The starting design is an 83-residue minibinder that sets several strands and loops against a largely loop-built surface of GrlR, a negative regulator of type III secretion, from Maricaulaceae.

Target sequence: MNNGLYIASFRTPLDDAKGVIMIQDQKVMGGDSGMYYVGSVSGPDNDLQVKMVVTNHDPSRLSVFGEFDKFALTLTGKREGDSYVFQGRADAAPSMRFEAVLEKAAD

Starting binder sequence: SVTVKTRRPFVEAEVVFADEDDEENPFEVISAGTVKVPETTEATVEVDVSKLIKGHTYALGANYYDKNGERYHKALNLLLDVN

In silico complex, binder last:
């Protein structure tokens, strides 16, 4: 996965949100107005694996899963054109689908 | 019925279904039912399963609304298998 700054669009069946993610040397770091995320990405562009820890930094805000303060995401993904698409589940809410679409904003 | 328990007080709660087997509309939800209550952090919602597809599995979530009309949401971590 190419290094750079990405705009990430997230969703579950309950909500959607956007955040900003920096990817550098397989490290994933980012945030939005309510959450921040730290993790790693590995694998080739057709079989990407992401593990992230999401932490609430604003008690007035919710994740797309609801009122969870800290949780792990396990995602698989691939490059689709100029975007990366990921799917997976959170350990705090394993019954809900999660999707993220990352579009590069800067190098 | 389904119990909705929250950190934030609410005056209305709605239970929704998300079809785990729907690849065409994977993020759509179906309203299962609602309840209006005096302000509380826990209420039971009666659910209507008549529109669910036999053989499908559904994940459950909730929308809840405070006295000012602000919407909040929560995954309920429940699955329903329709026979």
């Amino acid at each position: 996965m190419n290094n750079g700054l990405y705009i990430a669009s997230f969703r579950t069946p309950l909500d959607d949100a956007k955040g900003v993610i920096m990817i550098q040397d397989q490290k994933v770091m980012g945030g939005d107005s309510g959450m921040y995320y730290v993790g790693s990405v590995s694998g080739p562009d057709n079989d990407l694996q992401v593990k992230m820890v999401v932490t609430n930094h604003d008690p007035s805000r919710l994740s797309v899963f609801g009122e969870f303060d800290k949780f792990a995401l396990t995602l698989t993904g691939k490059r689709e054109g100029d975007s990366y698409v990921f799917q997976g589940r959170a350990d705090a809410a394993p019954s809900m689908r999660f999707e993220a679409v990352l579009e590069k904003a800067a190098d | 019925s389904v119990t909705v328990k929250t950190r934030r007080p609410f005056v209305e709660a709605e239970v929704v279904f998300a079809d785990e087997d729907d690849e065409e509309n994977p993020f759509e939800v179906i309203s299962a039912g609602t309840v209006k209550v005096p302000e509380t952090t826990e209420a039971t919602v009666e659910v209507d399963v008549s529109k669910l597809i036999k053989g499908h599995t559904y994940a459950l979530g909730a929308n809840y609304y405070d006295k000012n009309g602000e919407r909040y949401h929560k995954a309920l971590n429940l699955l329903l298998d329709v026979n």

The structures, and every verdict on how a change affects binding, are computed rather than measured.

Binder Phe27 lies across target Arg11, Thr12, Pro13, Arg97 and Glu99, while binder His73 rests against target Leu14, Asp15 and Leu62. Binder Ala75 pairs its backbone with that of target Phe65. Salt bridges link binder Arg7 and Lys74 to target Glu67, and binder Glu20 and Glu23 to target Arg89 and Arg97, respectively. Each round makes substitutions in the running best binder, initially this one.

Round 1. What follows from changing phenylalanine 27 to lysine, glycine 61 to tyrosine and histidine 73 to valine?

Prediction: The calculation strongly disfavors the set. No reliable pose emerges, so the new contacts are unknown. Losing two interface rings could be costly, as could forcing tyrosine into glycine's place near target Leu14 and Met96.

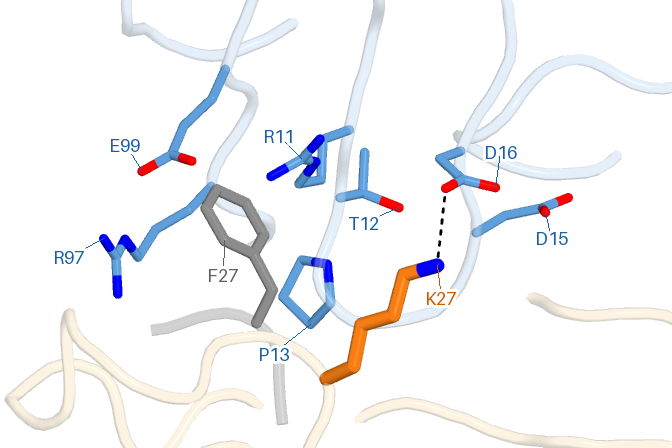
Phenylalanine 27 to lysine, with the old side chain gray, the new one orange and target residues, including Arg11, Pro13 and Arg97, blue. In every panel, a dashed line is a polar contact in that particular model; only those that persist from model to model count as bonds in the text.

Round 2. How does the binder fare with valine 16 to leucine, aspartate 22 to asparagine and glutamate 23 to arginine?

Prediction: Expected affinity is about the same, and the starting design stays. Leucine only grazes target Leu14, as valine did. Positions 22 and 23 lose touch with target Arg97, suggesting that the Glu23 salt bridge is dispensable.

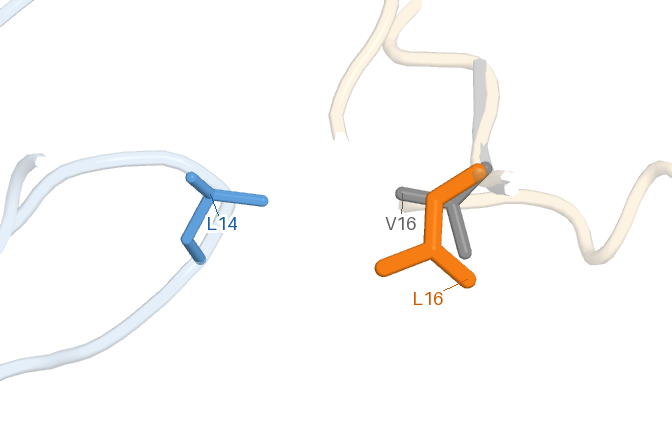
Valine 16 to leucine, beside target Leu14.

Round 3. What about threonine 6 to lysine, glutamate 20 to tryptophan and phenylalanine 27 to histidine?

Prediction: The modelled interaction gets much weaker, and the binder cannot be placed with confidence. Tryptophan cannot replace the salt bridge to target Arg89, and histidine is more polar than phenylalanine; either might contribute.

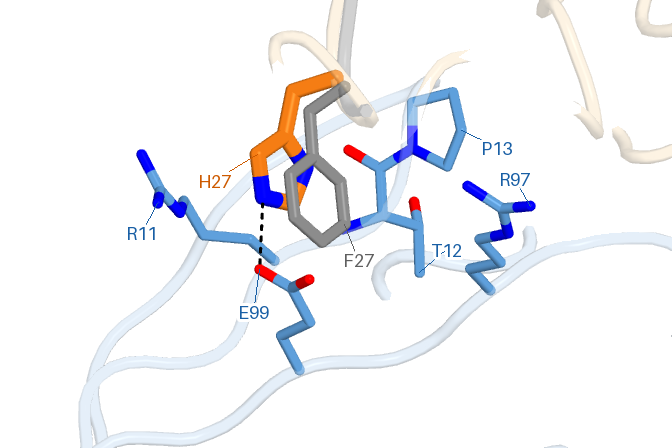
Phenylalanine 27 to histidine, near target Arg11, Pro13 and Arg97.

Round 4. What is the effect of aspartate 22 to valine with lysine 74 to asparagine?

Prediction: The calculation finds little difference, so neither is kept. Asn74 trades a salt bridge with target Glu67 for a hydrogen bond to its backbone. Val22 only brushes target Arg97, whose bridge to binder Glu23 lapses. Neither bridge appears essential.

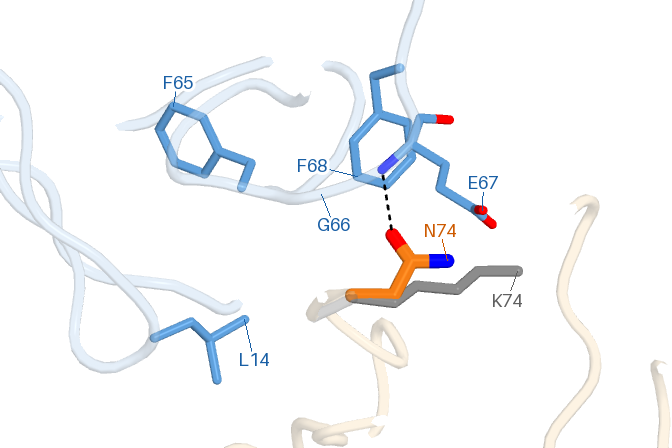
Lysine 74 to asparagine, near target Phe65, Gly66 and Glu67.

Round 5. What happens with asparagine 63 to tryptophan and tyrosine 72 to lysine?

Prediction: The pair is expected to enhance affinity and joins the running best. Asn63 had no lasting target contact, whereas tryptophan's longer reach lets its indole donate a hydrogen bond to the backbone of target Leu14. Lys72 leans on target Leu62, as tyrosine did. Binder His73 adds contact with target Val64, while binder Arg71 loses its bonds to target Leu14 and Asp15. Tryptophan is a plausible source of the gain, but is not tested alone.

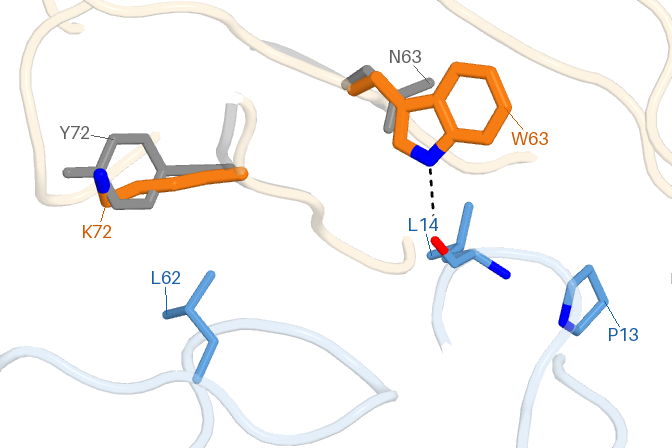
Tyrosine 72 to lysine and asparagine 63 to tryptophan, with target Pro13, Leu14 and Leu62.

Round 6. How do phenylalanine 27 to aspartate and asparagine 77 to isoleucine compare?

Prediction: They are expected to reduce affinity greatly. With no dependable pose, the cause is uncertain. Aspartate lacks the ring's broad packing surface, and isoleucine's side chain cannot hydrogen-bond to the backbone of target Ala92.

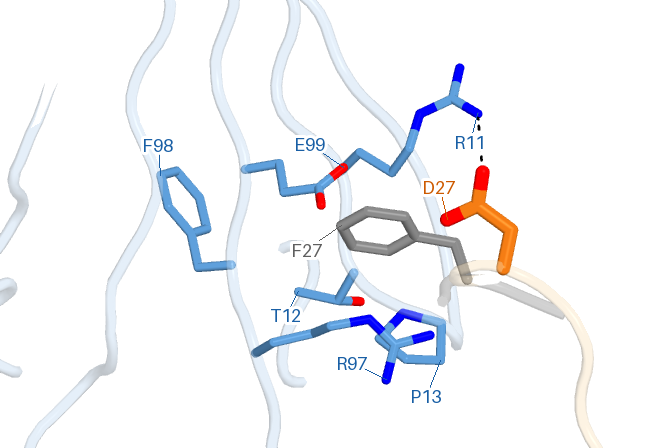
Phenylalanine 27 to aspartate, near target Arg11, Pro13 and Glu99.

Round 7. What comes of arginine 8 to valine, glutamate 20 to arginine and histidine 73 to asparagine?

Prediction: The modelled interaction gets weaker. Val8 drops the hydrogen bond to the backbone of target Pro59, and Arg20 puts positive charge beside target Arg89. Asn73 hydrogen-bonds to target Asp15 and Gly66 but leaves target Leu62, Ser63 and Val64. Repulsion and lost contacts may outweigh the new bonds.

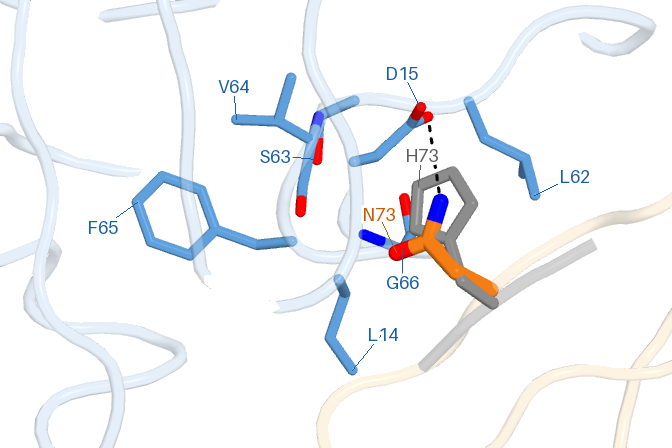
Histidine 73 to asparagine, among target Leu14, Asp15, Leu62 and Gly66.

Round 8. Where do lysine 5 to leucine, phenylalanine 27 to aspartate and leucine 79 to histidine lead?

Prediction: The calculation disfavors them. Asp27 forms a salt bridge with target Arg11 but abandons the ring's other partners. His79 adds a hydrogen bond to the backbone of target Ser95, Leu5 stays peripheral, and binder Trp63 loses its hydrogen bond. The new polar contacts apparently do not repay the losses.

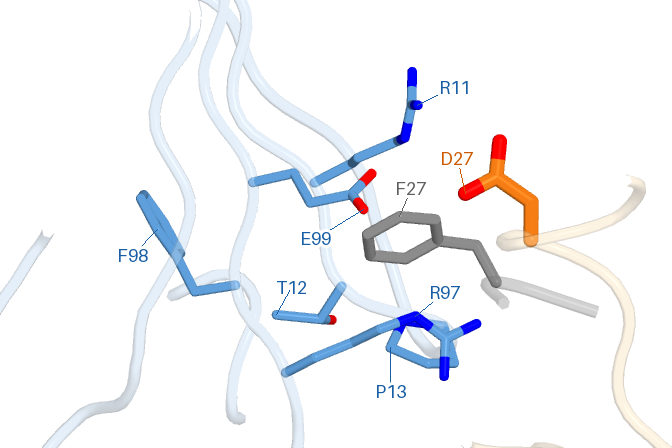
Phenylalanine 27 to aspartate, with target Arg11, Thr12 and Arg97.

Round 9. What results from aspartate 19 to leucine and glycine 61 to serine?

Prediction: Expected affinity falls steeply, and no trustworthy pose is found. Both original residues only skim the target, so their contacts do not explain this. Position 61 may lack room for a side chain, which would also fit round 1.

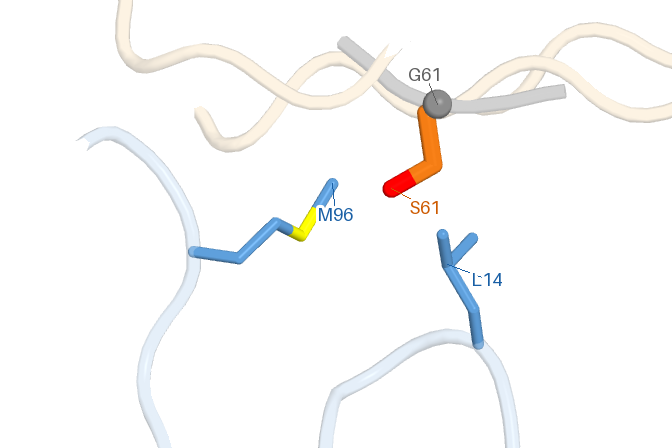
Glycine 61 to serine, laid onto the earlier design's pose near target Leu14 and Met96.

Round 10. What about alanine 18 to valine, histidine 73 to proline and lysine 74 to alanine?

Prediction: The modelled interaction gets much stronger, and all three enter the running best. Val18 offers target Pro13 a larger nonpolar side chain. Pro73 keeps histidine's packing against target Leu14, Asp15 and Leu62, though not its contacts with target Ser63 and Val64. Ala74 releases target Glu67, while binder Arg8 gains contacts with that glutamate and with the backbone of target Arg61. Proline may stiffen the local backbone and alanine may make room for Arg8, but the credit cannot be divided.

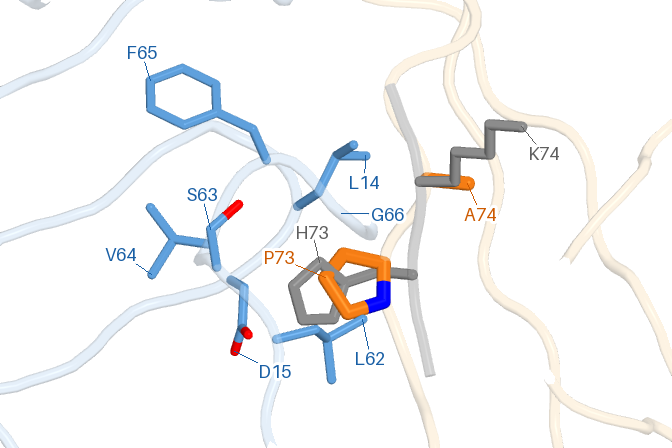
Histidine 73 to proline and lysine 74 to alanine, with target Leu14, Asp15, Leu62 and Phe65.

Round 11. How does the design respond to threonine 6 to phenylalanine, glutamate 20 to aspartate and leucine 60 to serine?

Prediction: The calculation heavily disfavors this variant. Asp20 bridges both target Arg89 and Arg97, and positions 6 and 60 remain marginal, so direct contacts explain little. Serine might undermine the binder's fold, and binder Pro73 does slip off target Leu62.

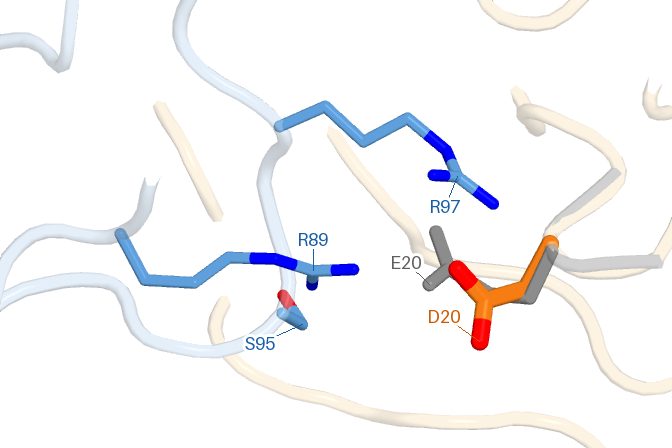
Glutamate 20 to aspartate, near target Arg89, Ser95 and Arg97.

Round 12. What follows from arginine 7 to lysine with proline 73 to histidine?

Prediction: The pair is expected to reduce affinity sharply. Lys7 keeps the salt bridge to target Asp69 but not to target Glu67; arginine's broad guanidinium group served both. His73 regains target Ser63 and Val64, yet binder Arg8 and Trp63 lose packing against target Glu67 and Leu14, respectively. Either substitution could be responsible.

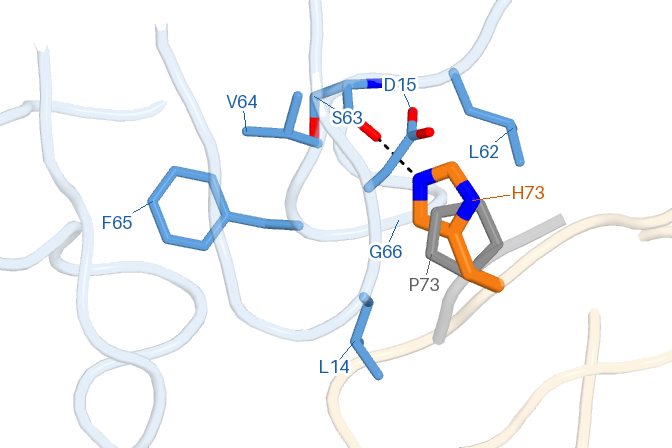
Proline 73 to histidine, among target Leu14, Leu62, Ser63 and Val64.

Round 13. What is the effect of tryptophan 63 to phenylalanine and alanine 74 to leucine?

Prediction: The modelled interaction becomes far weaker. Phe63 still meets target Leu14 but has no donor for its backbone. Leu74 makes only glancing contact, and binder Arg8 loses its bond to target Arg61 and its packing against target Glu67. The missing donor and the added bulk are both plausible causes.

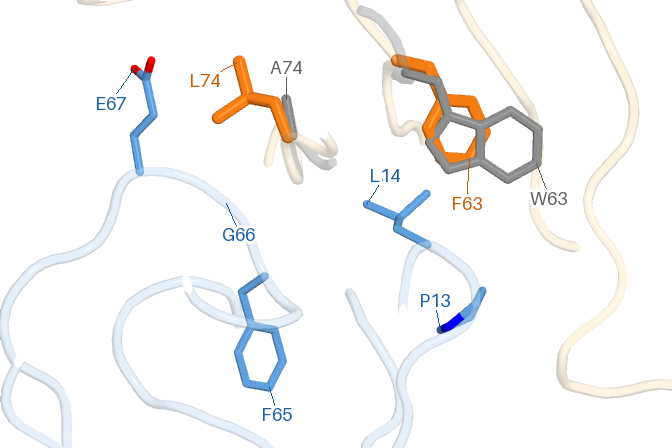
Alanine 74 to leucine and tryptophan 63 to phenylalanine, with target Leu14, Phe65 and Glu67.

Round 14. What happens with glutamate 20 to arginine and phenylalanine 27 to lysine?

Prediction: A large drop in affinity is expected. Arg20 faces target Arg89 and loses the backbone hydrogen bond with target Arg97. Lys27 retains only target Arg11, another like charge. Repulsion probably compounds the loss of aromatic packing.

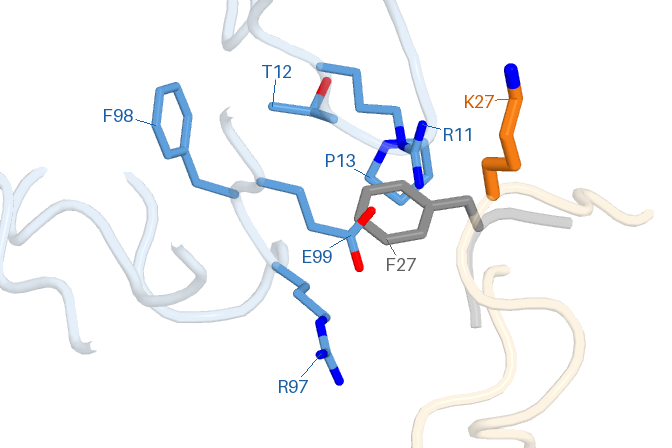
Phenylalanine 27 to lysine, near target Arg11, Arg97 and Glu99.

Round 15. How do proline 73 to tyrosine, alanine 74 to glycine and leucine 78 to lysine fare?

Prediction: They are strongly disfavored by the calculation. Tyr73 hydrogen-bonds to target Asp15 but leaves target Leu62, while Gly74 and Lys78 hardly reach the target. Binder Arg8 loses its salt bridge to target Glu67. Removing proline and adding glycine may make this segment too flexible.

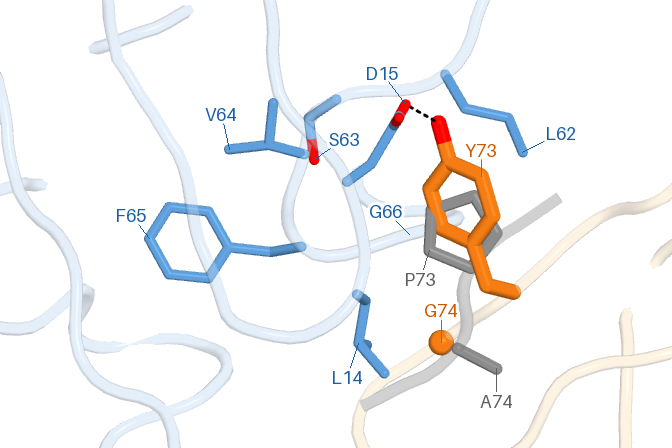
Proline 73 to tyrosine and alanine 74 to glycine, with target Asp15, Leu62, Val64 and Gly66.

Round 16. What comes of arginine 8 to asparagine, lysine 72 to arginine and proline 73 to alanine?

Prediction: The modelled interaction weakens greatly. Short, neutral Asn8 hydrogen-bonds to target Glu67 but forfeits the salt bridge and the bonds to target Pro59 and Arg61. Ala73 keeps only target Leu14, while Arg72 preserves contact with target Leu62. Positions 8 and 73 are thus the likelier causes.

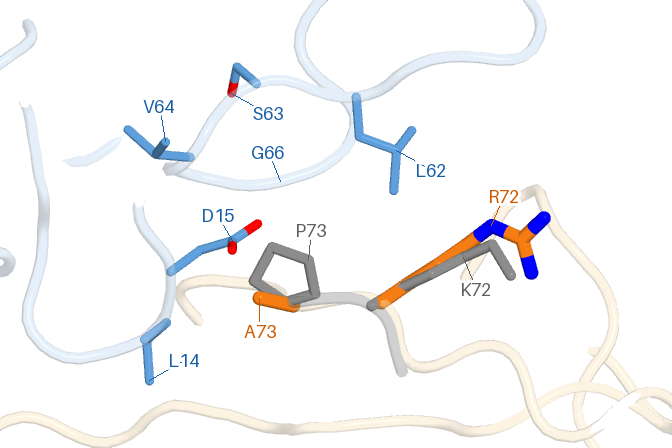
Proline 73 to alanine and lysine 72 to arginine, near target Leu14, Asp15 and Leu62.

Round 17. Where do phenylalanine 27 to glutamine and leucine 60 to isoleucine lead?

Prediction: Expected affinity is much lower. Gln27 keeps most of the ring's partners and hydrogen-bonds to target Glu99, but loses target Arg97. A flexible amide may cover this patch less well than a flat ring. Ile60 still just grazes target Met96, though it could alter the binder's own packing.

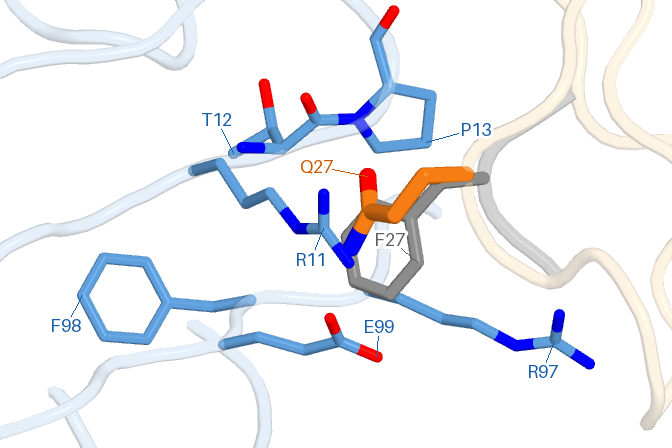
Phenylalanine 27 to glutamine, with target Pro13, Arg97 and Glu99.

Round 18. What results from valine 18 to serine and lysine 72 to glutamate?

Prediction: The calculation disfavors the pair by a wide margin. The new residues still touch target Pro13 and Leu62, respectively, but binder Arg8 loses its bond to target Arg61 and its salt bridge to target Glu67. Polar serine may suit the proline ring poorly, and the charge reversal could also matter.

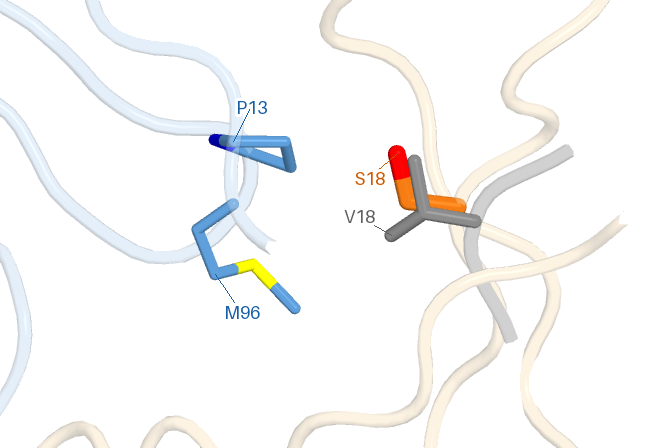
Valine 18 to serine, beside target Pro13 and Met96.

The best design overall comes from round 10, with a modelled interaction far stronger than at the start. It carries alanine 18 to valine, asparagine 63 to tryptophan, tyrosine 72 to lysine, histidine 73 to proline and lysine 74 to alanine.

Final binder sequence: SVTVKTRRPFVEAEVVFVDEDDEENPFEVISAGTVKVPETTEATVEVDVSKLIKGHTYALGAWYYDKNGERKPAALNLLLDVN

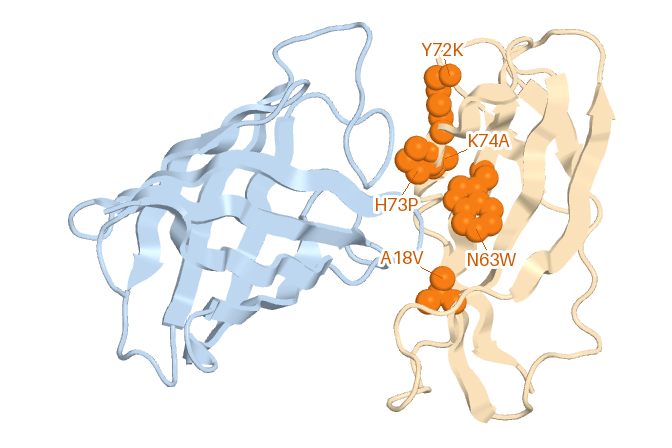
The whole final complex, with the target pale blue, the binder pale orange and side chains that differ from the start as orange spheres.

What does this target want from a binder? Since substitutions always come in groups, each preference is an inference. Around target Pro13 and Leu14, the predictions favor nonpolar cover: phenylalanine at binder position 27, valine at 18, and tryptophan at 63, which both packs and donates a hydrogen bond. They favor proline at 73 followed by a small alanine, with Lys72 against target Leu62 and the Ala75 backbone paired with target Phe65. They also favor matched charges: binder arginines at 7 and 8 for the loop bearing target Glu67 and Asp69, and glutamate at 20 for target Arg89.

The calculation disfavors variants with polar or charged residues at binder position 27, positive charge at 20, shorter side chains at 7 or 8, or replacements for Leu60 or Gly61. An extra hydrogen bond or salt bridge is often not enough to preserve predicted affinity when established packing is lost.